Side-chain preferences of a minibinder against a DUF4258 domain-containing protein

The starting design is a helical minibinder of 88 residues that rests mainly on its second and fifth helices against its target, a DUF4258 domain-containing protein from the Telluria group. All structures and effects described here come from computational prediction, not from measurement.

The target sequence, which may be one domain of the protein, is: MTTKQARKRTQLSKQQLEAYIRAESLDSQNVFFTNHVKQQMRKRHISVACVISTLREGRIKRTPEPNTMLGTLECRMEHYCTGHNVGVVVAISDDVPDLVLVTAMYI

The starting binder is: NPALARLSERELRSLRILFAQGQAFLRALKRVMREHPRAEFDELMRRTIASAPGGERERFERSAERYARFYAHAGLTAPEFRALVEAQ

Predicted complex (target, then binder):
Amino acid sequence: MTTKQARKRTQLSKQQLEAYIRAESLDSQNVFFTNHVKQQMRKRHISVACVISTLREGRIKRTPEPNTMLGTLECRMEHYCTGHNVGVVVAISDDVPDLVLVTAMYI
Amino acid sequence: NPALARLSERELRSLRILFAQGQAFLRALKRVMREHPRAEFDELMRRTIASAPGGERERFERSAERYARFYAHAGLTAPEFRALVEAQ
Repeated sequence: MTTKQARKRTQLSKQQLEAYIRAESLDSQNVFFTNHVKQQMRKRHISVACVISTLREGRIKRTPEPNTMLGTLECRMEHYCTGHNVGVVVAISDDVPDLVLVTAMYI
Repeated sequence: NPALARLSERELRSLRILFAQGQAFLRALKRVMREHPRAEFDELMRRTIASAPGGERERFERSAERYARFYAHAGLTAPEFRALVEAQ
């Protein structure tokens, strides 16, 4: 058996990242809306319900982008919601379970 | 805030994430900064970690590591860092 260290969640596959984000978003205390994303949601008329459903039911279609400055990973979850494709970018790290919402948009 | 004017959009995005990911750490840091108005970055991190409630020390240590990476990457001075935190 190999002696590799356990994988960090920032090193997970796309499918594993989807499962992680879906699981963590079931607890609303793990979902952090930044003031920036709240302003985007208001301006773009994207509901909290659509954002939450995107986290819980969405898929990652683009390669996640590392943020080497912080040691975090930025993932875009995508979900069809009320006639629109919605994208939500979340920042995740190995340190905390929090899902930090960075961007919300129609695709 | 002069630091905000010189930070890139990517650095500002990272700063938002940094503050959001550790609200308990940020609150403790603000308190430490008020209690120690002359403390520079390393002392601020050390004292904030030391203030962690029971069971939270490792989480505070990891938060301080993220703050240190941002501080170094953005080339912040201690007054600039203090001003950014105080604006939160």

On binder helix 2, I17 lies against the hydrophobic target residues L70, A91 and V102. Nearby, binder S14 hydrogen-bonds to target N67, binder R13 forms a salt bridge with target E74, and binder R16 leans on target H36. Further along, binder A20, Q21 and Q23 together cover target F32 and V100. From helix 5, binder R62 and R66 pair with target D95, while binder F70 and H73 meet target M69. Each design below is made from the best design so far and compared with it, and all mutations are in the binder.

1. With R66->L and R69->Y, predicted binding is much weaker. Leucine cannot keep the salt bridge from binder R66 to target D95, and tyrosine puts a rigid ring where R69 only skims the target loop from T68 to G71. No reliable bound structure emerges, so the loss cannot be assigned to either mutation.

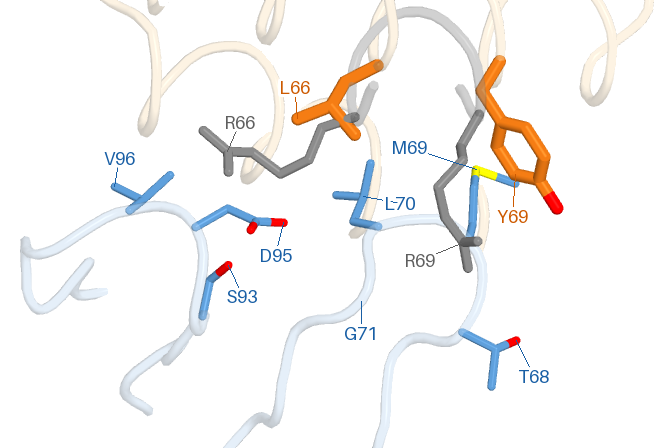
R69->Y and R66->L near target T68 to G71 and D95, with old side chains gray, new ones orange and target residues blue. Here and below, any dashes link polar atoms that lie close in one sampled model; the text counts only contacts that most of the models share.

2. Combining R59->K with R69->Y weakens predicted binding. Both arginines are peripheral, R59 grazing target V96 and R69 the loop around target M69. Tyrosine at 69 is shared with the previous design and may suit that loop poorly, but it is not tested alone and its contacts are uncertain.

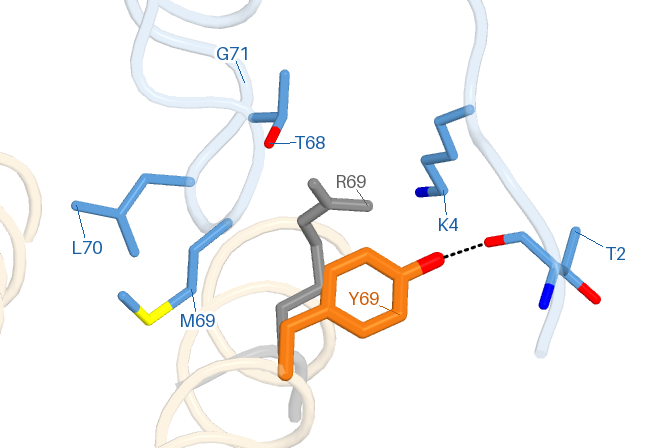
R69->Y beside target T68, M69, L70 and G71.

3. The pair S14->L and R62->Y gives weaker predicted binding. Leucine lacks the hydroxyl with which binder S14 bonds to target N67, and tyrosine lacks the charge that pairs binder R62 with target D95. Either loss could matter, and the modelled complex is too doubtful to distinguish them.

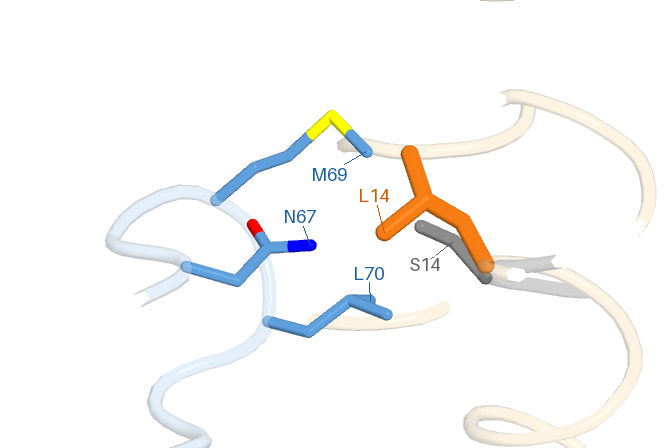
S14->L with target N67, M69 and L70.

4. Predicted binding after R16->K and R59->F is much weaker. Lysine keeps the charge of binder R16 but loses the flat guanidinium group, which may suit the ring of target H36. Phenylalanine brings a hydrophobic ring to the interface edge near target V96. Without a dependable placement of the binder, the size of the drop is unexplained.

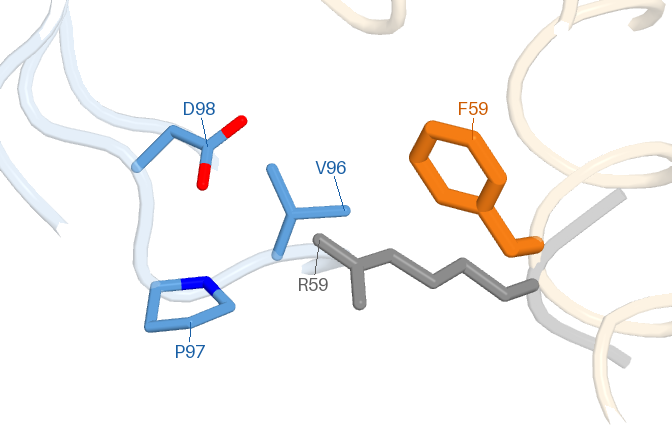
R59->F near target V96, P97 and D98.

5. On its own, L18->V makes predicted binding weaker. Binder L18 rests against target L70. Valine is shorter and, being branched near the backbone, less suited to a helix, so it may fall short of that partner or unsettle helix 2. The structure is too uncertain to confirm either.

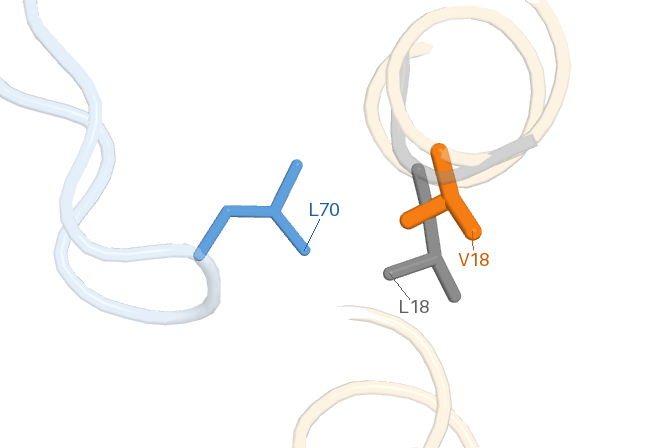
L18->V next to target L70.

6. The mutation S14->Y leaves predicted binding much weaker. The binder's serine nestles against target M69 and L70 while bonding to target N67. No convincing complex is found with tyrosine, whose hydroxyl sits at the far end of a large ring and probably cannot reproduce this close fit.

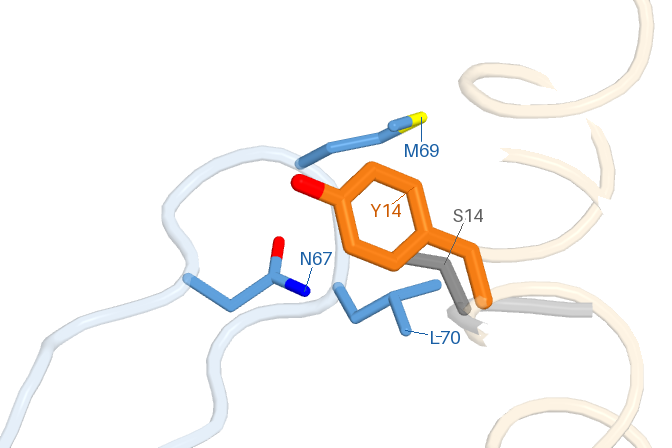
S14->Y facing target N67, M69 and L70.

7. When L18->Y accompanies R66->K, predicted binding is much weaker. Tyrosine enlarges the side chain facing target L70, and lysine alters the reach of the charge facing target D95. The new contacts are unresolved. Together with the valine result, this is consistent with a preference for leucine at 18, although the lysine may contribute.

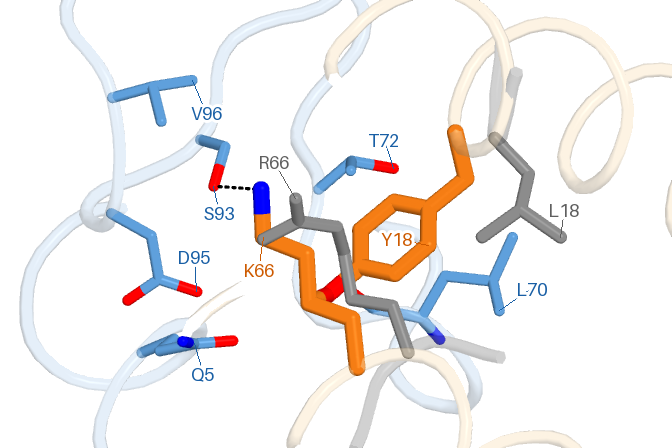
R66->K and L18->Y among target L70, T72, S93 and D95.

8. With R13->N, predicted binding is essentially unchanged. Binder R13 lies along target E74 and V102 and forms a salt bridge with the glutamate, whereas asparagine only brushes the valine. The bridge therefore seems to add little here, perhaps because water competes for both charges. The mutation is not kept.

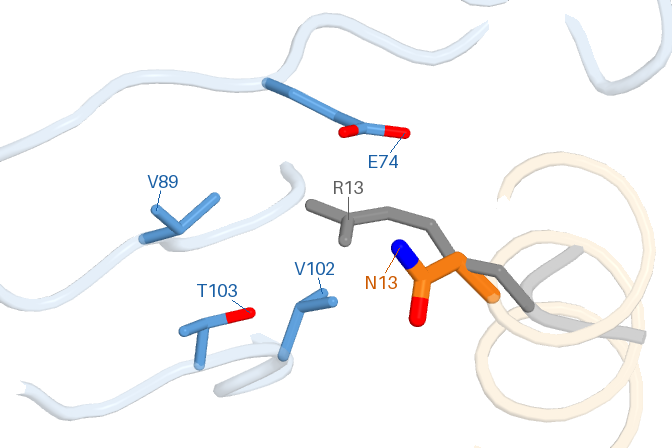
R13->N near target E74, V102 and T103.

9. Together, R10->Q and R62->K make little difference to predicted binding. Binder R10 hardly reaches target P66 and N67, while the glutamine settles against target M69. Binder K62 still touches target D95 but no longer forms the salt bridge. These changes may cancel or may both be minor, and neither is carried forward.

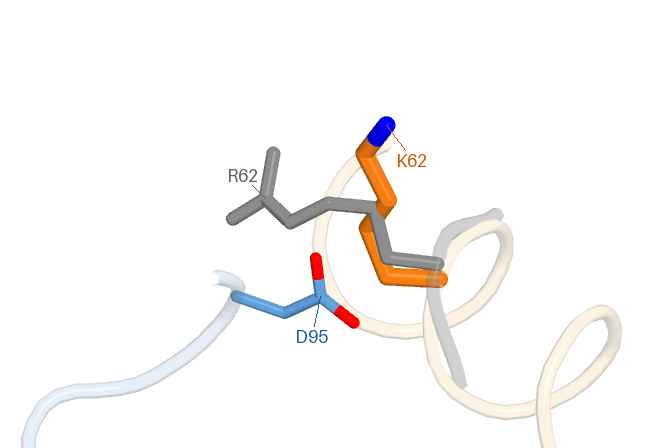
R62->K beside target D95.

10. Predicted binding with E11->V and R59->S stays about level. Valine turns a glancing contact with target M69 into hydrophobic packing, and serine gives up a marginal approach to target V96. Elsewhere, binder R69 comes against target L70 and binder R62 loses its salt bridge to target D95. The starting design remains the best design so far.

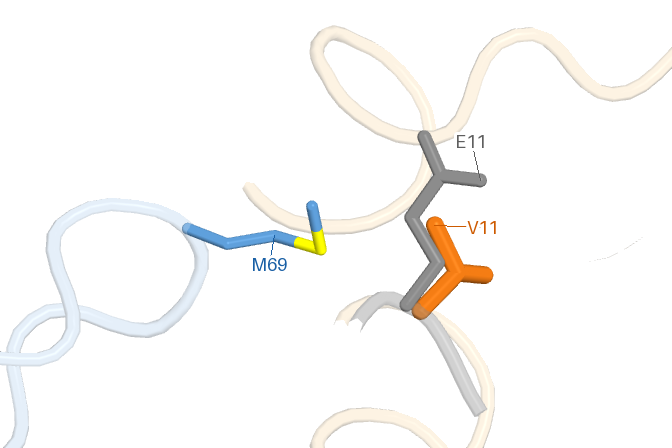
E11->V beside target M69.

11. Introducing S14->P weakens predicted binding. Proline has no hydroxyl to offer target N67, and it lacks the backbone NH used in helical hydrogen bonding. A lost bond and a distorted helix 2 are both plausible causes, though the binder cannot be placed with any assurance.

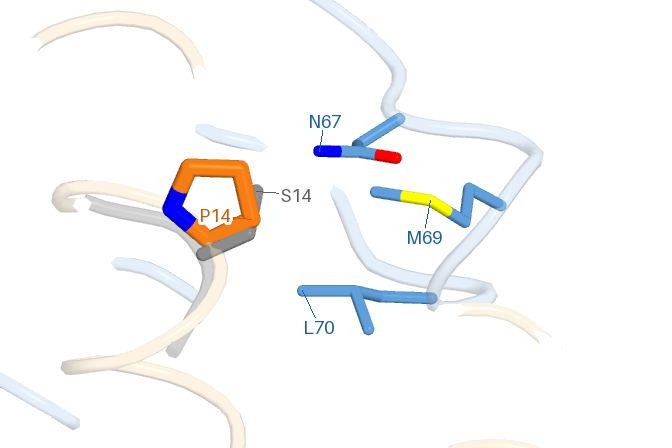
S14->P near target N67, M69 and L70.

12. With A20->G and Q21->A, predicted binding is stronger. Binder A20 sits against target F32 and V100, and Q21 against the same valine, but their smaller replacements make only light contact. Meanwhile, binder I17 extends its packing to target T72 and E74, and the backbone of binder G22 hydrogen-bonds to target D98, although binder S14 loses its packing with target M69. Removing bulk may let helix 2 seat more closely, but the share of each mutation is unknown. This becomes the best design so far.

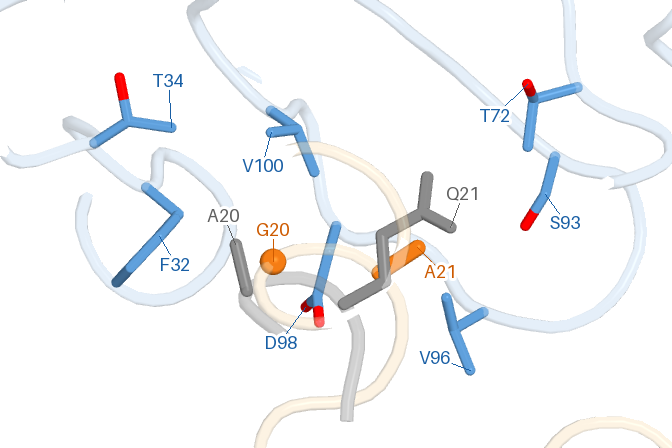
Q21->A and A20->G with target F32, V96, D98 and V100.

13. On this new background, S14->R makes predicted binding much weaker. A long, charged side chain replaces the serine bonded to target N67, and no trustworthy bound arrangement results. Leucine, tyrosine, proline and arginine all appear in designs that lose ground, suggesting that the site favors a small hydrogen-bonding residue.

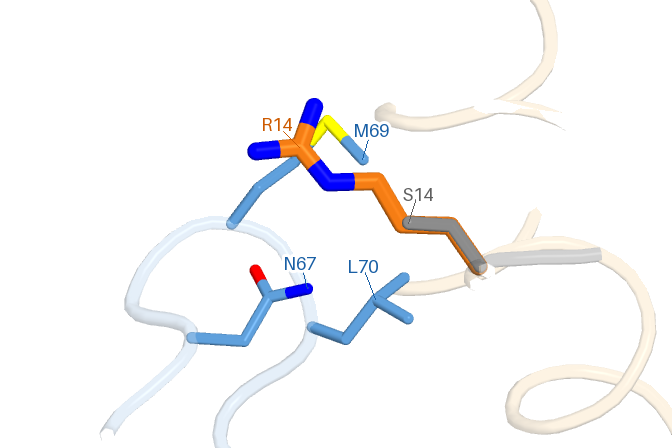
S14->R alongside target N67, M69 and L70.

14. The pair R16->I and R66->L gives stronger predicted binding. Where binder R16 leans on target H36, isoleucine meets target T34 and V37, whose methyl groups suit a nonpolar partner. Binder L66 keeps the arginine's contact with target L70 but not its salt bridge to target D95. The terminal binder residue Q88 also engages, touching target T34 and making backbone-mediated hydrogen bonds with target N35. These gains apparently outweigh the loss of contacts from binder R13 to target E74 and T103, and from binder G22 to target D98. Both mutations are kept, with neither credited alone. Since L66 also appears in design 1, its effect may depend on its surroundings or be masked by its partner mutation.

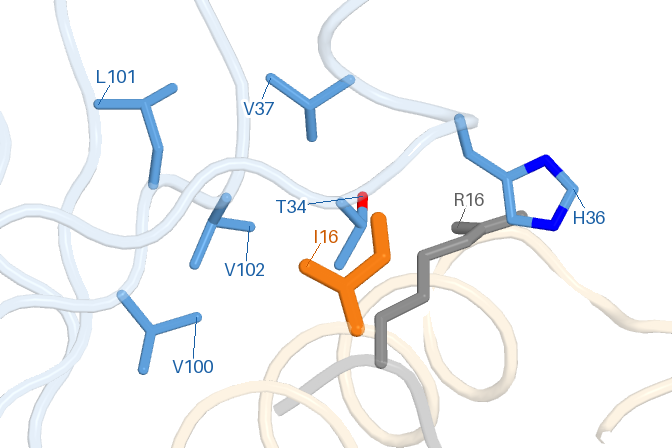
R16->I among target T34, H36, V37 and V102.

15. Combining I17->R with G20->A leaves predicted binding much weaker. Binder I17 is cradled by target L70, T72, E74, A91 and V102, and placing a charge in this largely nonpolar site is probably costly despite the nearby glutamate. Alanine also restores a methyl group close to target F32 and V100. The resulting complex is ill defined, and the two effects cannot be separated.

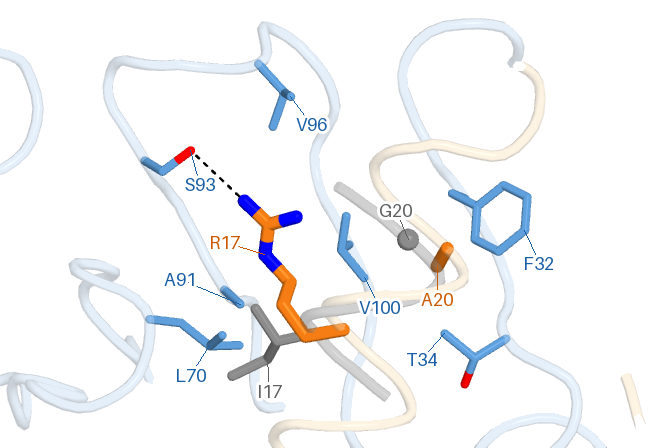
I17->R and G20->A with target F32, L70, A91 and V100.

16. On its own, A21->R makes predicted binding stronger. Binder A21 scarcely reaches target V96 and V100, whereas arginine is long enough to form a salt bridge with target D95. It plausibly supplies the positive partner that this aspartate loses when binder R66 becomes leucine. The backbone of binder A87 also gains a hydrogen bond to target N35. The mutation joins the best design so far.

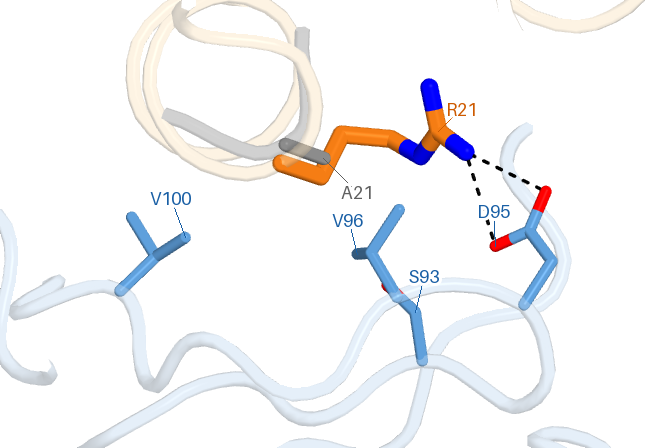
A21->R near target S93, D95, V96 and V100.

17. Predicted binding after R13->H and F70->L is much weaker. Locally the changes look favorable: histidine keeps the contact with target V102 and adds packing and a hydrogen bond with target E74, while leucine meets target M69 more fully than phenylalanine does. However, binder I16 trades target V37 for V102, and hydrogen bonds vanish between binder Q23 and target D98 and between binder A87 and target N35. A shift of the binder may be responsible, though the contacts do not clearly explain so large a drop. Neither mutation is kept.

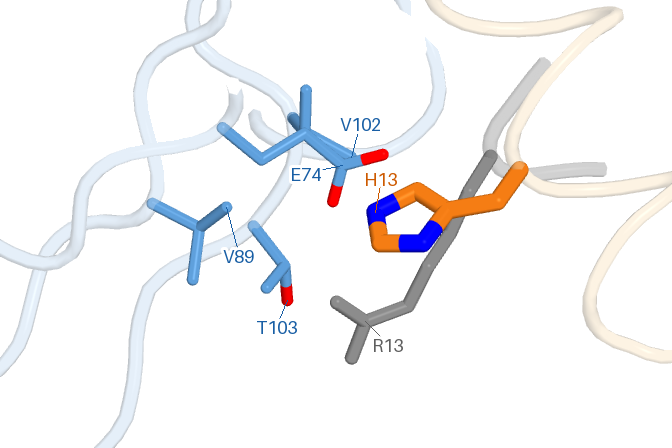
R13->H beside target E74, V102 and T103.

The best design overall is design 16, which carries R16->I, A20->G, Q21->R (by way of alanine) and R66->L. Its predicted binding is much stronger than that of the starting design, and its interface is modelled with confidence.

Its sequence is: NPALARLSERELRSLIILFGRGQAFLRALKRVMREHPRAEFDELMRRTIASAPGGERERFERSAELYARFYAHAGLTAPEFRALVEAQ

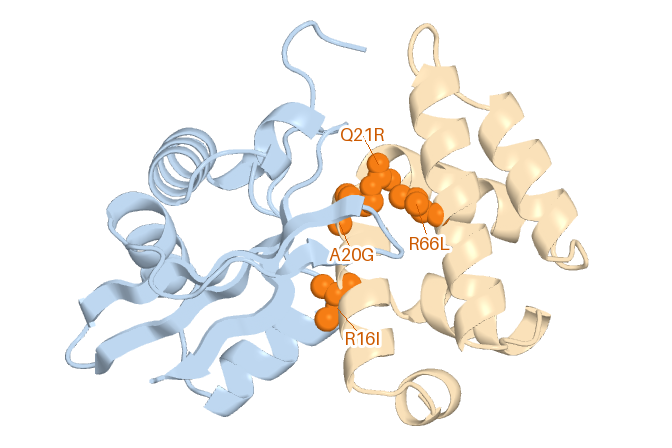
The whole final complex, with the target pale blue, the binder pale orange and side chains that differ from the start as orange spheres.

Against this target, the predictions favor an interface carried by binder helix 2. At its center, binder I17 fills the nonpolar site around target L70, A91 and V102, binder I16 covers target T34, H36 and V37, and the small S14 of the binder bonds to target N67. Glycine at binder position 20 accompanies the improved fit, and arginine at 21 supplies a long, positive side chain for target D95. Of the retained mutations, only this arginine is tested alone. Around the center, binder L66, R69 and H73 hold the target loop at M69 and L70, binder Q23 meets target F32 and D98, and the binder's C-terminus hydrogen-bonds to target N35.

The predictions disfavor large residues or proline at binder position 14, and valine at 18. Less certainly, because the evidence comes from paired mutations, they argue against arginine at 17, tyrosine at 18 or 69, and the combinations K16 with F59 and H13 with L70 in the binder. The starting salt bridges from binder R13 and R62 appear dispensable, so the favored binder relies on close nonpolar packing supported by well-placed polar groups.